# Nanobody edits against a peptidyl-prolyl cis-trans isomerase

The target was a peptidyl-prolyl cis-trans isomerase, an enzyme that speeds the isomerization of peptide bonds preceding proline.

Target sequence: MNGMKVETLKQGSGEESKNGDTVNVHYTGTLEDGTKFDSSVDRNQPFSFTLGAGQVIKGWDLGVLGMKIGEKRKLTIPSDLGYGSTGTPGGPIPPNATLIFEVELLGINN

Starting nanobody: QVQLVETGGGLVQPGGSLRLSCTASGFSVSKNEMTWYRQAPGKQRELVAVINALDGSTNYTDSVRGRFTISRDNTKNMVYLQMNSLKPEDTAVYYCNVPLSPSWGQGTQVTVSS

Here is the predicted structure of the unmutated complex.
Amino acid sequence: MNGMKVETLKQGSGEESKNGDTVNVHYTGTLEDGTKFDSSVDRNQPFSFTLGAGQVIKGWDLGVLGMKIGEKRKLTIPSDLGYGSTGTPGGPIPPNATLIFEVELLGINN
Amino acid sequence: QVQLVETGGGLVQPGGSLRLSCTASGFSVSKNEMTWYRQAPGKQRELVAVINALDGSTNYTDSVRGRFTISRDNTKNMVYLQMNSLKPEDTAVYYCNVPLSPSWGQGTQVTVSS
């Protein structure tokens, strides 16, 4: 079931990210009630990961795919594509949480 | 398939040392921020140490500062946690991971007891 919302907040240009790319992003993640649980912006350090590798939650592999450099998206990720009924035991994500991310693509390093 | 496998845990006396290893496959540790976490029984999982993807700088939670060192070997695709001057309160299952990971490995048990 793919109930994820993807909203373009800012258009980008140039090449699109593809599975297998190393992508550089800034992101801020919140719960539905507005509680921030993570942010690369707060660390002042872009987050890099390999797209499409299952290294991050499924909603991210789906939602970051196809972004252009400079593009900003709002991802509303249902728990099926996030941390499911488990959440992150011992961490900030409760069971069955919908996650809201603002993600800006800063670069594609292949 | 992305995998992270933690090893090197064990039973050690207070004041002792252990070196934990994290073997990564399916992605490059050199291109990802890597973090060690730990979870003691009945407590929340906590961040222990982080190594920055870009410049290799490190940061630590206050309770381990000066005793633990995170490092990586990009050629072996491994991350390490050197733990010195171990205390009973360091007893926990230790995990390595990346931000936003969908799952956790089994971890490696560290037990500090006389």
């Amino acid at each position: 079931m793919n109930g994820m919302k993807v909203e373009t907040l800012k258009q980008g240009s140039g090449e699109e990210s593809k599975n297998g790319d190393t992508v550089n992003v800034h992101y801020t993640g919140t719960l539905e009630d507005g509680t921030k649980f993570d942010s690369s912006v707060d660390r002042n350090q872009p987050f890099s990961f390999t797209l499409g590798a299952g290294q991050v939650i499924k909603g991210w592999d789906l939602g970051v795919l196809g972004m252009k450099i400079g593009e900003k998206r709002k991802l509303t990720i249902p728990s099926d594509l996030g941390y499911g009924s488990t959440g992150t035991p011992g961490g900030p994500i409760p069971p069955n949480a919908t996650l809201i991310f603002e993600v800006e693509l800063l670069g594609i390093n292949n | 398939q992305v995998q992270l496998v933690e090893t090197g845990g064990g039973l050690v006396q207070p004041g002792g040392s252990l070196r934990l290893s994290c073997t990564a496959s399916g992605f490059s540790v050199s291109k990802n921020e890597m973090t060690w976490y730990r979870q003691a029984p009945g407590k929340q999982r906590e961040l222990v140490a982080v190594i920055n993807a870009l410049d290799g700088s490190t940061n630590y939670t206050d309770s381990v500062r000066g005793r633990f060192t995170i490092s990586r070997d990009n050629t072996k695709n491994m991350v390490y946690l050197q733990m010195n001057s171990l205390k009973p309160e360091d007893t926990a299952v230790y995990y390595c991971n990346v931000p936003l990971s969908p799952s956790w490995g089994q971890g490696t048990q560290v037990t500090v007891s006389s």

The site was a pocket lined by target Y27, F47, V56, I57, W60, Y83 and F101, with R43, Q45 and Q55 nearby. The binder's CDR3 reached into it, while CDR1, CDR2 and some framework residues met the surrounding surface. Numbering is sequential along each chain, not by an antibody scheme.

All structures and changes in binding were computed, and none was checked by experiment.

## Round 1

P102→F in CDR3 made predicted binding much weaker than for the starting design, which remained the running best. The proline had rested against target V56 and I57, whereas the variant could not be placed reliably. A rigid aromatic ring may have fitted this edge of the pocket poorly.

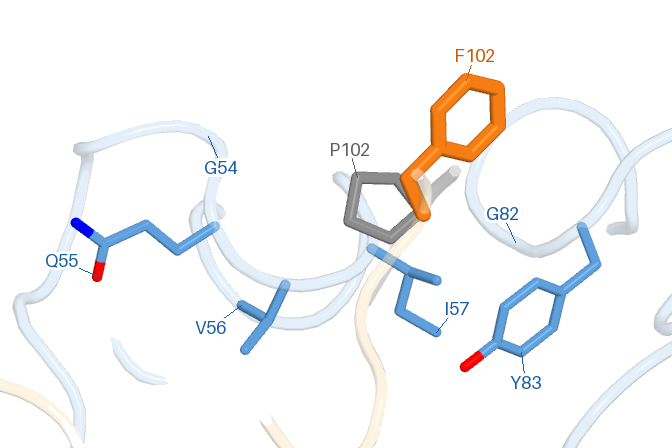
P102→F beside target V56, I57 and Y83, with the old side chain gray, the new one orange and the target residues blue. Here and below, any dashes link polar atoms that lie close in one sampled model; the text goes by what most predictions agree on, which may be fewer bonds.

## Round 2

With P99→W + P102→Y in CDR3, predicted affinity decreased sharply. Binder P99 had lain against target F47, and P102 against V56 and I57. No dependable pose emerged. Replacing both prolines with aromatics may have loosened the loop and crowded the pocket.

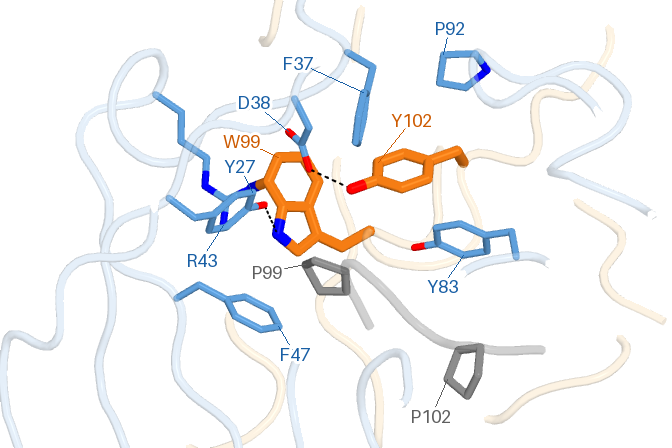
P99→W + P102→Y with target Y27, F47 and Y83.

## Round 3

P99→L + S101→L left the binder far less likely to bind, by the model. Before the edits, P99 touched target F47 and the S101 backbone hydrogen-bonded to target Y83. The new arrangement was too uncertain to show what either leucine did.

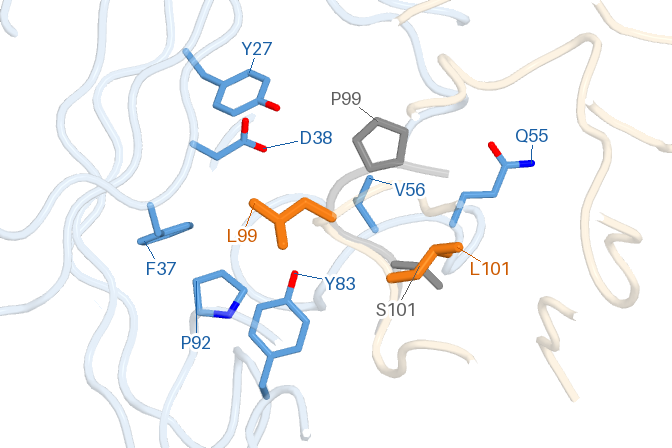
P99→L + S101→L with target Y27, Q55, V56 and Y83.

## Round 4

K31→L + L54→F, in CDR1 and CDR2, weakened predicted binding. K31 had only grazed target T22 and F49, while L31 made backbone hydrogen bonds to T22 and T50. Binder L54 had lacked a steady partner, while F54 lay against target T22, N24, G107, I108 and N109. These added contacts did not explain the decline, and the pair was dropped.

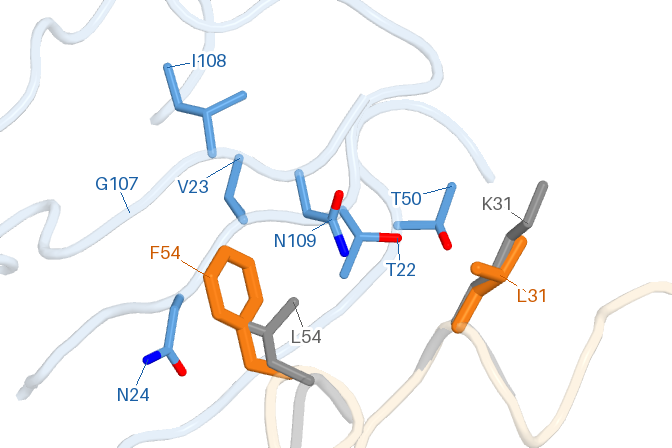
K31→L + L54→F near target T22, N24, T50 and N109, with the old binder laid onto the new pose.

## Round 5

Predicted affinity decreased with V98→L + P102→S in CDR3. V98 had leaned on target Q55, and P102 on V56 and I57. Serine may have given up some of proline's rigidity and nonpolar contact, but the variant had no trustworthy pose and the two effects could not be separated.

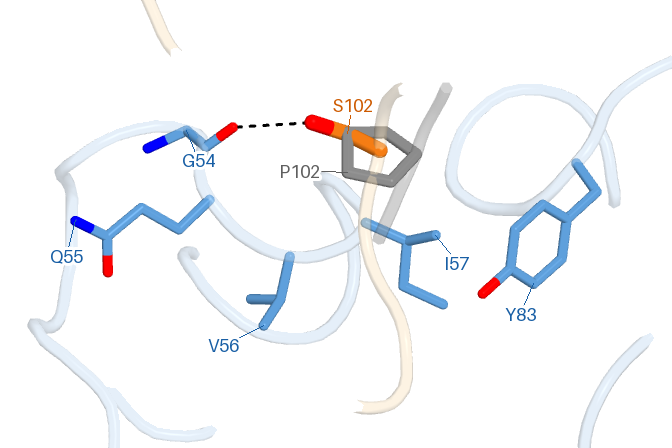
P102→S beside target Q55, V56 and I57.

## Round 6

The K31→S + P99→W variant was predicted to bind much more weakly, and its placement was uncertain. K31 had hardly met target T22 and F49, whereas P99 sat against F47. Every replacement of P99 so far had accompanied a large loss, suggesting that its compact ring suited the pocket, though it was never edited alone.

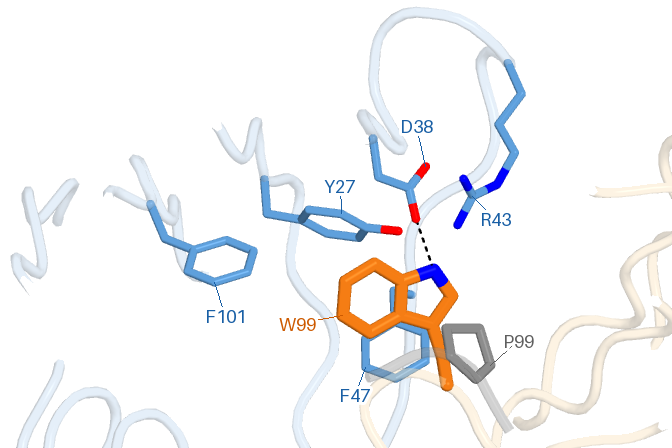
P99→W among target Y27, R43, F47 and F101.

## Round 7

N52→Q + S101→F gave weaker predicted binding. In CDR2, Q52 kept the contact with target Q45 and added a hydrogen bond to it. The binder's new F101 kept the backbone bond to target Y83 and settled against Q55, which lost its contact with binder V98. The ring may simply have displaced a neighbor, but the contacts gave no clear cause.

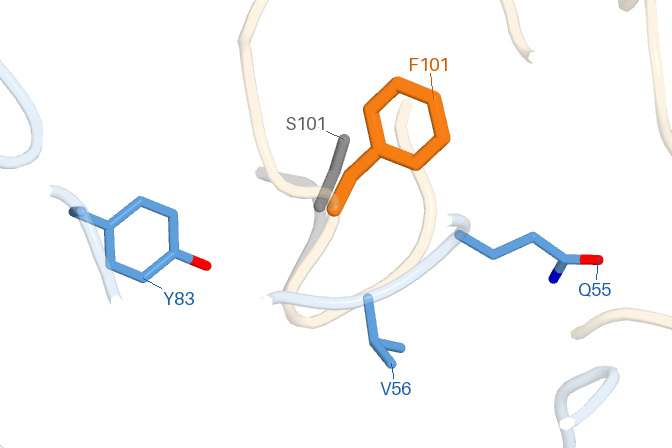
S101→F with target Q55, V56 and Y83.

## Round 8

After L100→V + P102→M, the binder was less likely to bind, by the model. L100 had nestled among target Y27, V56, W60 and F101, its backbone hydrogen-bonded to I57 and Y83, while P102 covered V56 and I57. The variant could not be positioned with confidence. The shorter valine plausibly underfilled the hydrophobic pocket, although methionine may have contributed.

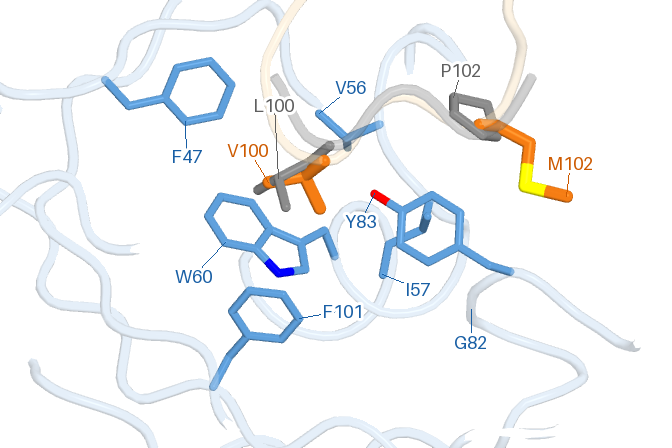
L100→V + P102→M with target V56, I57, W60 and F101.

## Round 9

P99→L + L100→K greatly decreased predicted affinity, so the starting design was still the running best. The edits replaced both the proline against target F47 and the leucine in the pocket, and no reliable pose resulted. Burying a charged lysine among aromatic rings would probably be costly.

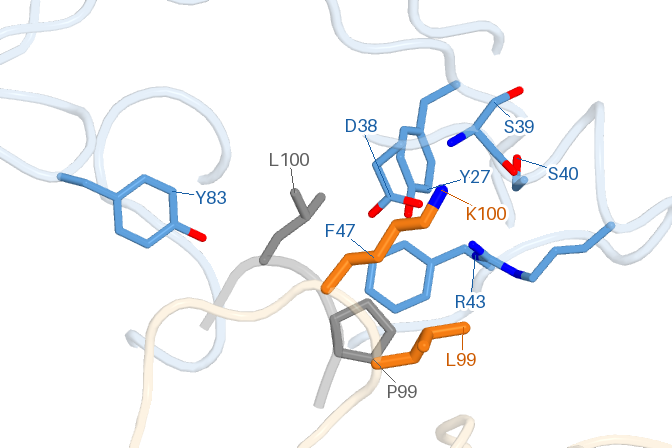
P99→L + L100→K near target Y27, D38, F47 and Y83, with the variant laid onto the earlier design's pose.

## Round 10

F27→T + E33→D in CDR1 made predicted binding much stronger, and this became the running best. Binder T27 hydrogen-bonded to target Q55, where phenylalanine had only made packing contact. E33 had formed a salt bridge with target R43. The shorter D33 instead lay against F47 and S48, bonding to the S48 backbone through both its backbone and its side chain.

Elsewhere, binder S57 gained a hydrogen bond to target Q45, L100 reached target F47, and N32 lost its bond to target Q55. Closer pairing with the target strand may have outweighed the salt bridge, but neither edit was tested alone.

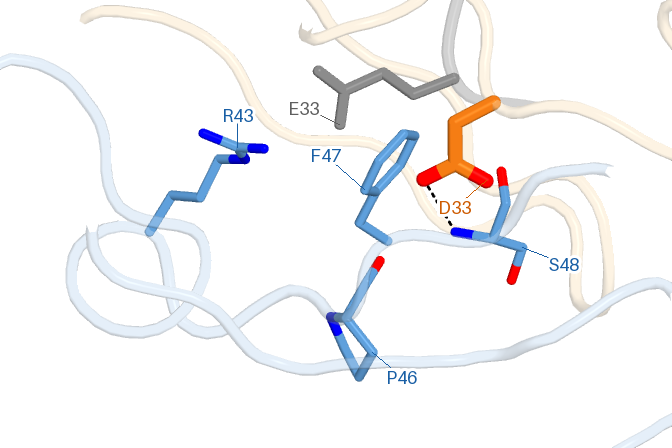
E33→D with target R43, F47 and S48.

## Round 11

With P102→K, predicted affinity increased, and the edit was carried forward. In the running best, proline had touched target V56; lysine lay against I57 and Y83. Binder framework residues R45 and W104 gained contact with target P89, and Q44 with P92. Binder Q39 lost contact with target G90, and S101 lost its backbone bond to Y83.

No salt bridge appeared for the lysine. Its flexible hydrocarbon stem may have followed the pocket's edge in a way that phenylalanine could not.

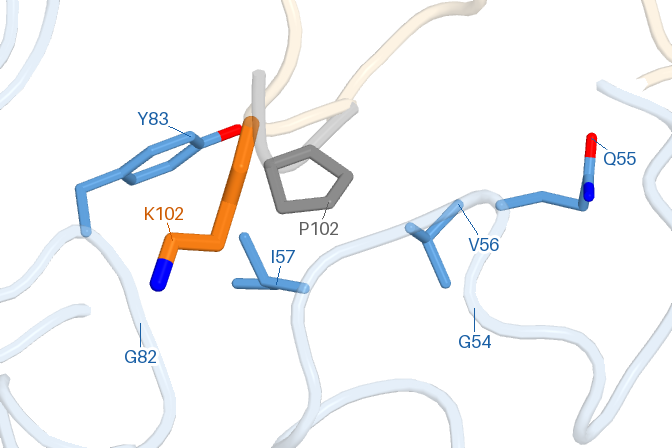
P102→K beside target V56, I57 and Y83.

## Round 12

The D33→Q + S101→G variant was predicted to bind more weakly. Q33 kept the contact with target F47 and the backbone pairing with S48, but lost the side-chain bond and packing at S48. Binder L100 also lost contact with F47. G101 restored the backbone bond to target Y83, which was apparently not enough to offset losing aspartate's fit or making the loop more flexible.

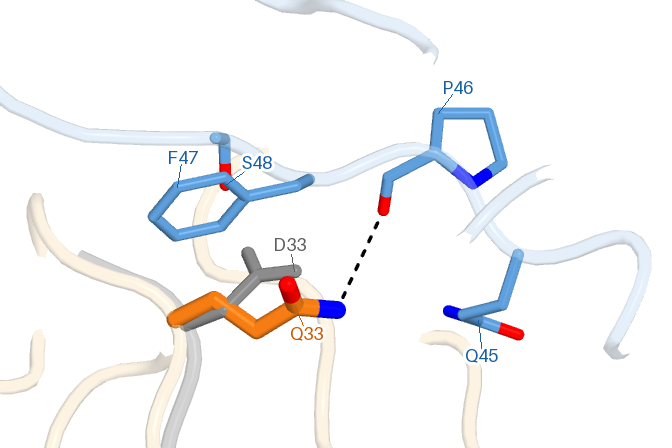
D33→Q with target P46, F47 and S48.

## Round 13

N59→H + K102→R was predicted to bind more tightly and became the running best. In CDR2, N59 had hydrogen-bonded to the backbone of target R43, whereas H59 rested against that residue. R102 kept lysine's contacts with target I57 and Y83, and binder L54 gained contact with target N24. Both new side chains offered flat groups that may have packed better, though the gain could not be assigned to either.

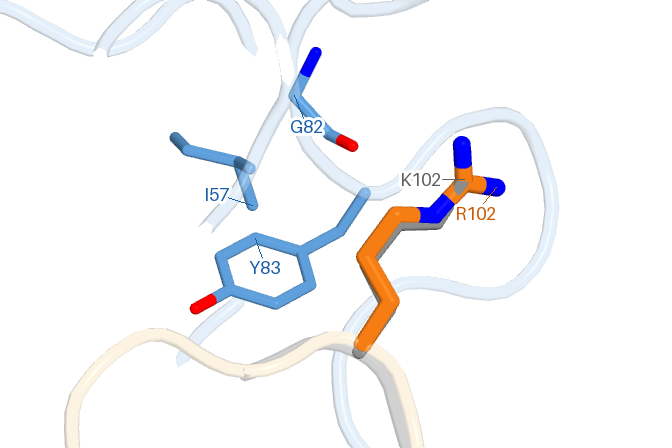
K102→R with target I57, G82 and Y83.

## Round 14

Predicted binding was far weaker with N32→S + N52→L. S32 kept the contact with target F49 and the bond to the T50 backbone, but hydrogen-bonded to Q55 instead of packing against it. Binder G26 lost its backbone bond to Q55. L52 touched target Q45, but its nonpolar side chain could not replace asparagine's bond to the P46 backbone. Either disturbance could have contributed.

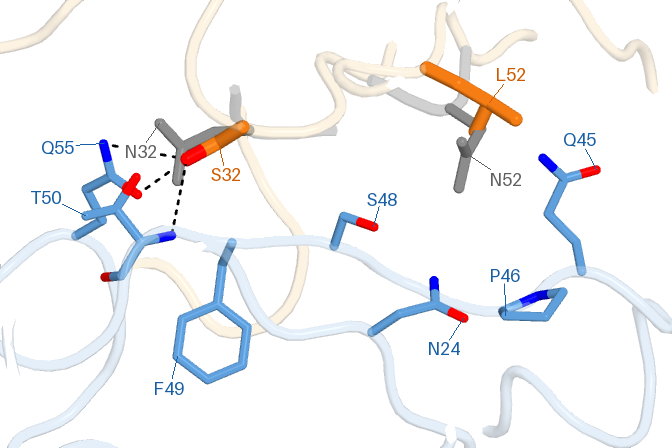
N32→S + N52→L with target Q45, P46, F49, T50 and Q55.

## Round 15

L54→D in CDR2 decreased predicted affinity. Leucine had spread across target N24, S48 and N109, while aspartate made only a hydrogen bond to N109. Although the patch was polar, that bond probably did not repay the lost packing and the cost of stripping water from a charge.

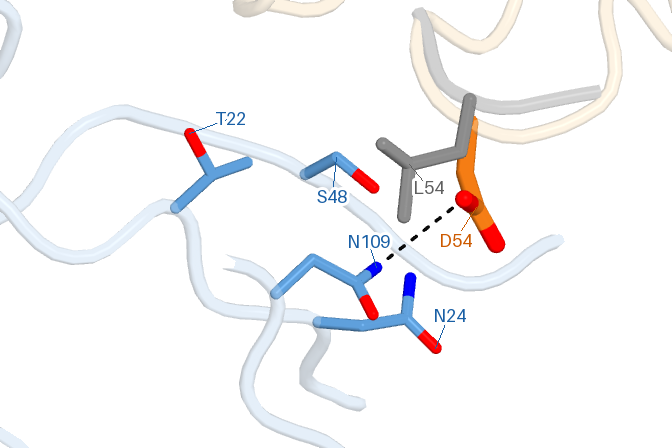
L54→D near target N24, S48 and N109.

## Round 16

S101→P in CDR3 made the binder much less likely to bind, by the model. Serine had only brushed target Q55, V56 and Y83, and the variant had no reliable placement, so contacts did not explain the loss. Proline may have forced an unsuitable backbone shape next to binder L100.

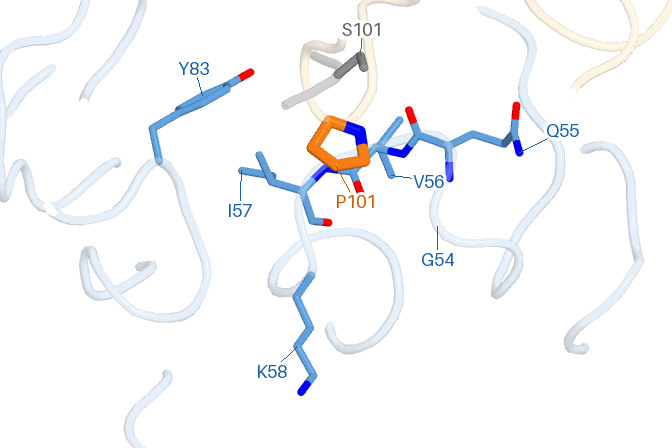
S101→P near target Q55, V56 and Y83, with the variant laid onto the earlier design's pose.

## Round 17

L54→A + S57→V in CDR2 led to weaker predicted binding. Alanine merely grazed target S48, giving up leucine's packing across N24, S48 and N109. Binder V57 kept the backbone bond to target Q45 but lost the one made by serine's hydroxyl. Both losses plausibly mattered.

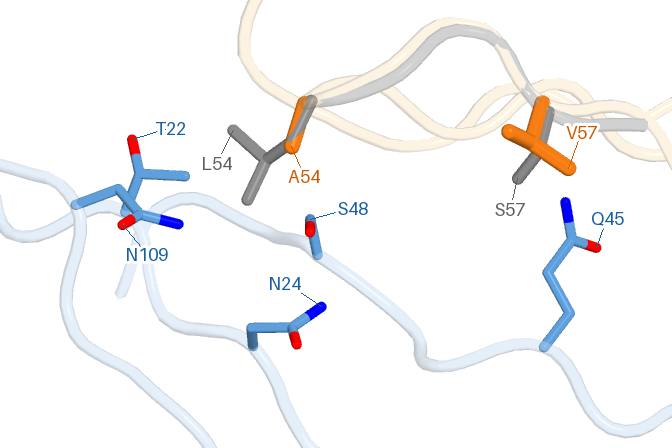
L54→A + S57→V with target N24, Q45, S48 and N109.

## Round 18

With N32→Q in CDR1, predicted affinity decreased steeply. Glutamine still touched target F49 and Q55, but traded the bond to the T50 backbone for one to Q55. Binder K31 gained a backbone bond to T50, and G26 lost its own to Q55. Serine in round 14 had brought the same switch at Q55, suggesting that both replacements upset how CDR1 held that residue.

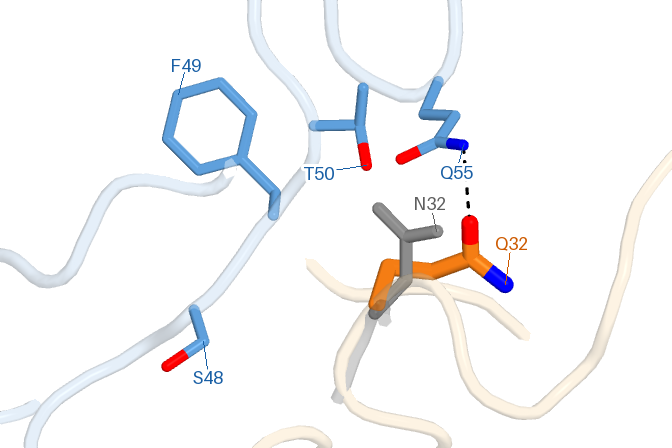
N32→Q with target F49, T50 and Q55.

## The overall best design

The best design came from round 13 and carried F27→T + E33→D + N59→H + P102→R relative to the start. It was predicted to bind much more tightly than the starting nanobody, and its interface was modelled with confidence.

Final sequence: QVQLVETGGGLVQPGGSLRLSCTASGTSVSKNDMTWYRQAPGKQRELVAVINALDGSTHYTDSVRGRFTISRDNTKNMVYLQMNSLKPEDTAVYYCNVPLSRSWGQGTQVTVSS

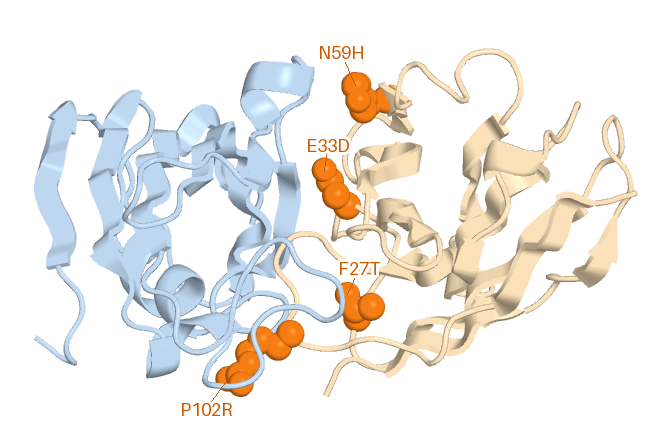
The whole final complex, with the target pale blue, the binder pale orange and the side chains that differ from the start as orange spheres.

## What this target wants from a binder

In CDR3, the predictions favored a hydrophobic leucine at 100 in the aromatic pocket, flanked by proline at 99 against target F47 and serine at 101. The evidence for 99 and 100 came from contacts and paired edits only. Position 102 suited a long, flexible lysine or arginine along target I57 and Y83.

In CDR1, they favored short polar side chains: T27 bonded to target Q55, N32 to the T50 backbone and D33 to the S48 backbone. In CDR2, the preferred design had N52 and S57 bonded to target P46 and Q45, H59 against R43, and a medium-sized nonpolar L54 across N24, S48 and N109.

Single edits argued against phenylalanine at 102, proline at 101, aspartate at 54 and glutamine at 32. Paired edits also cautioned against enlarging P99, shortening or charging L100, and replacing N52. Extra contacts did not by themselves mean stronger predicted binding.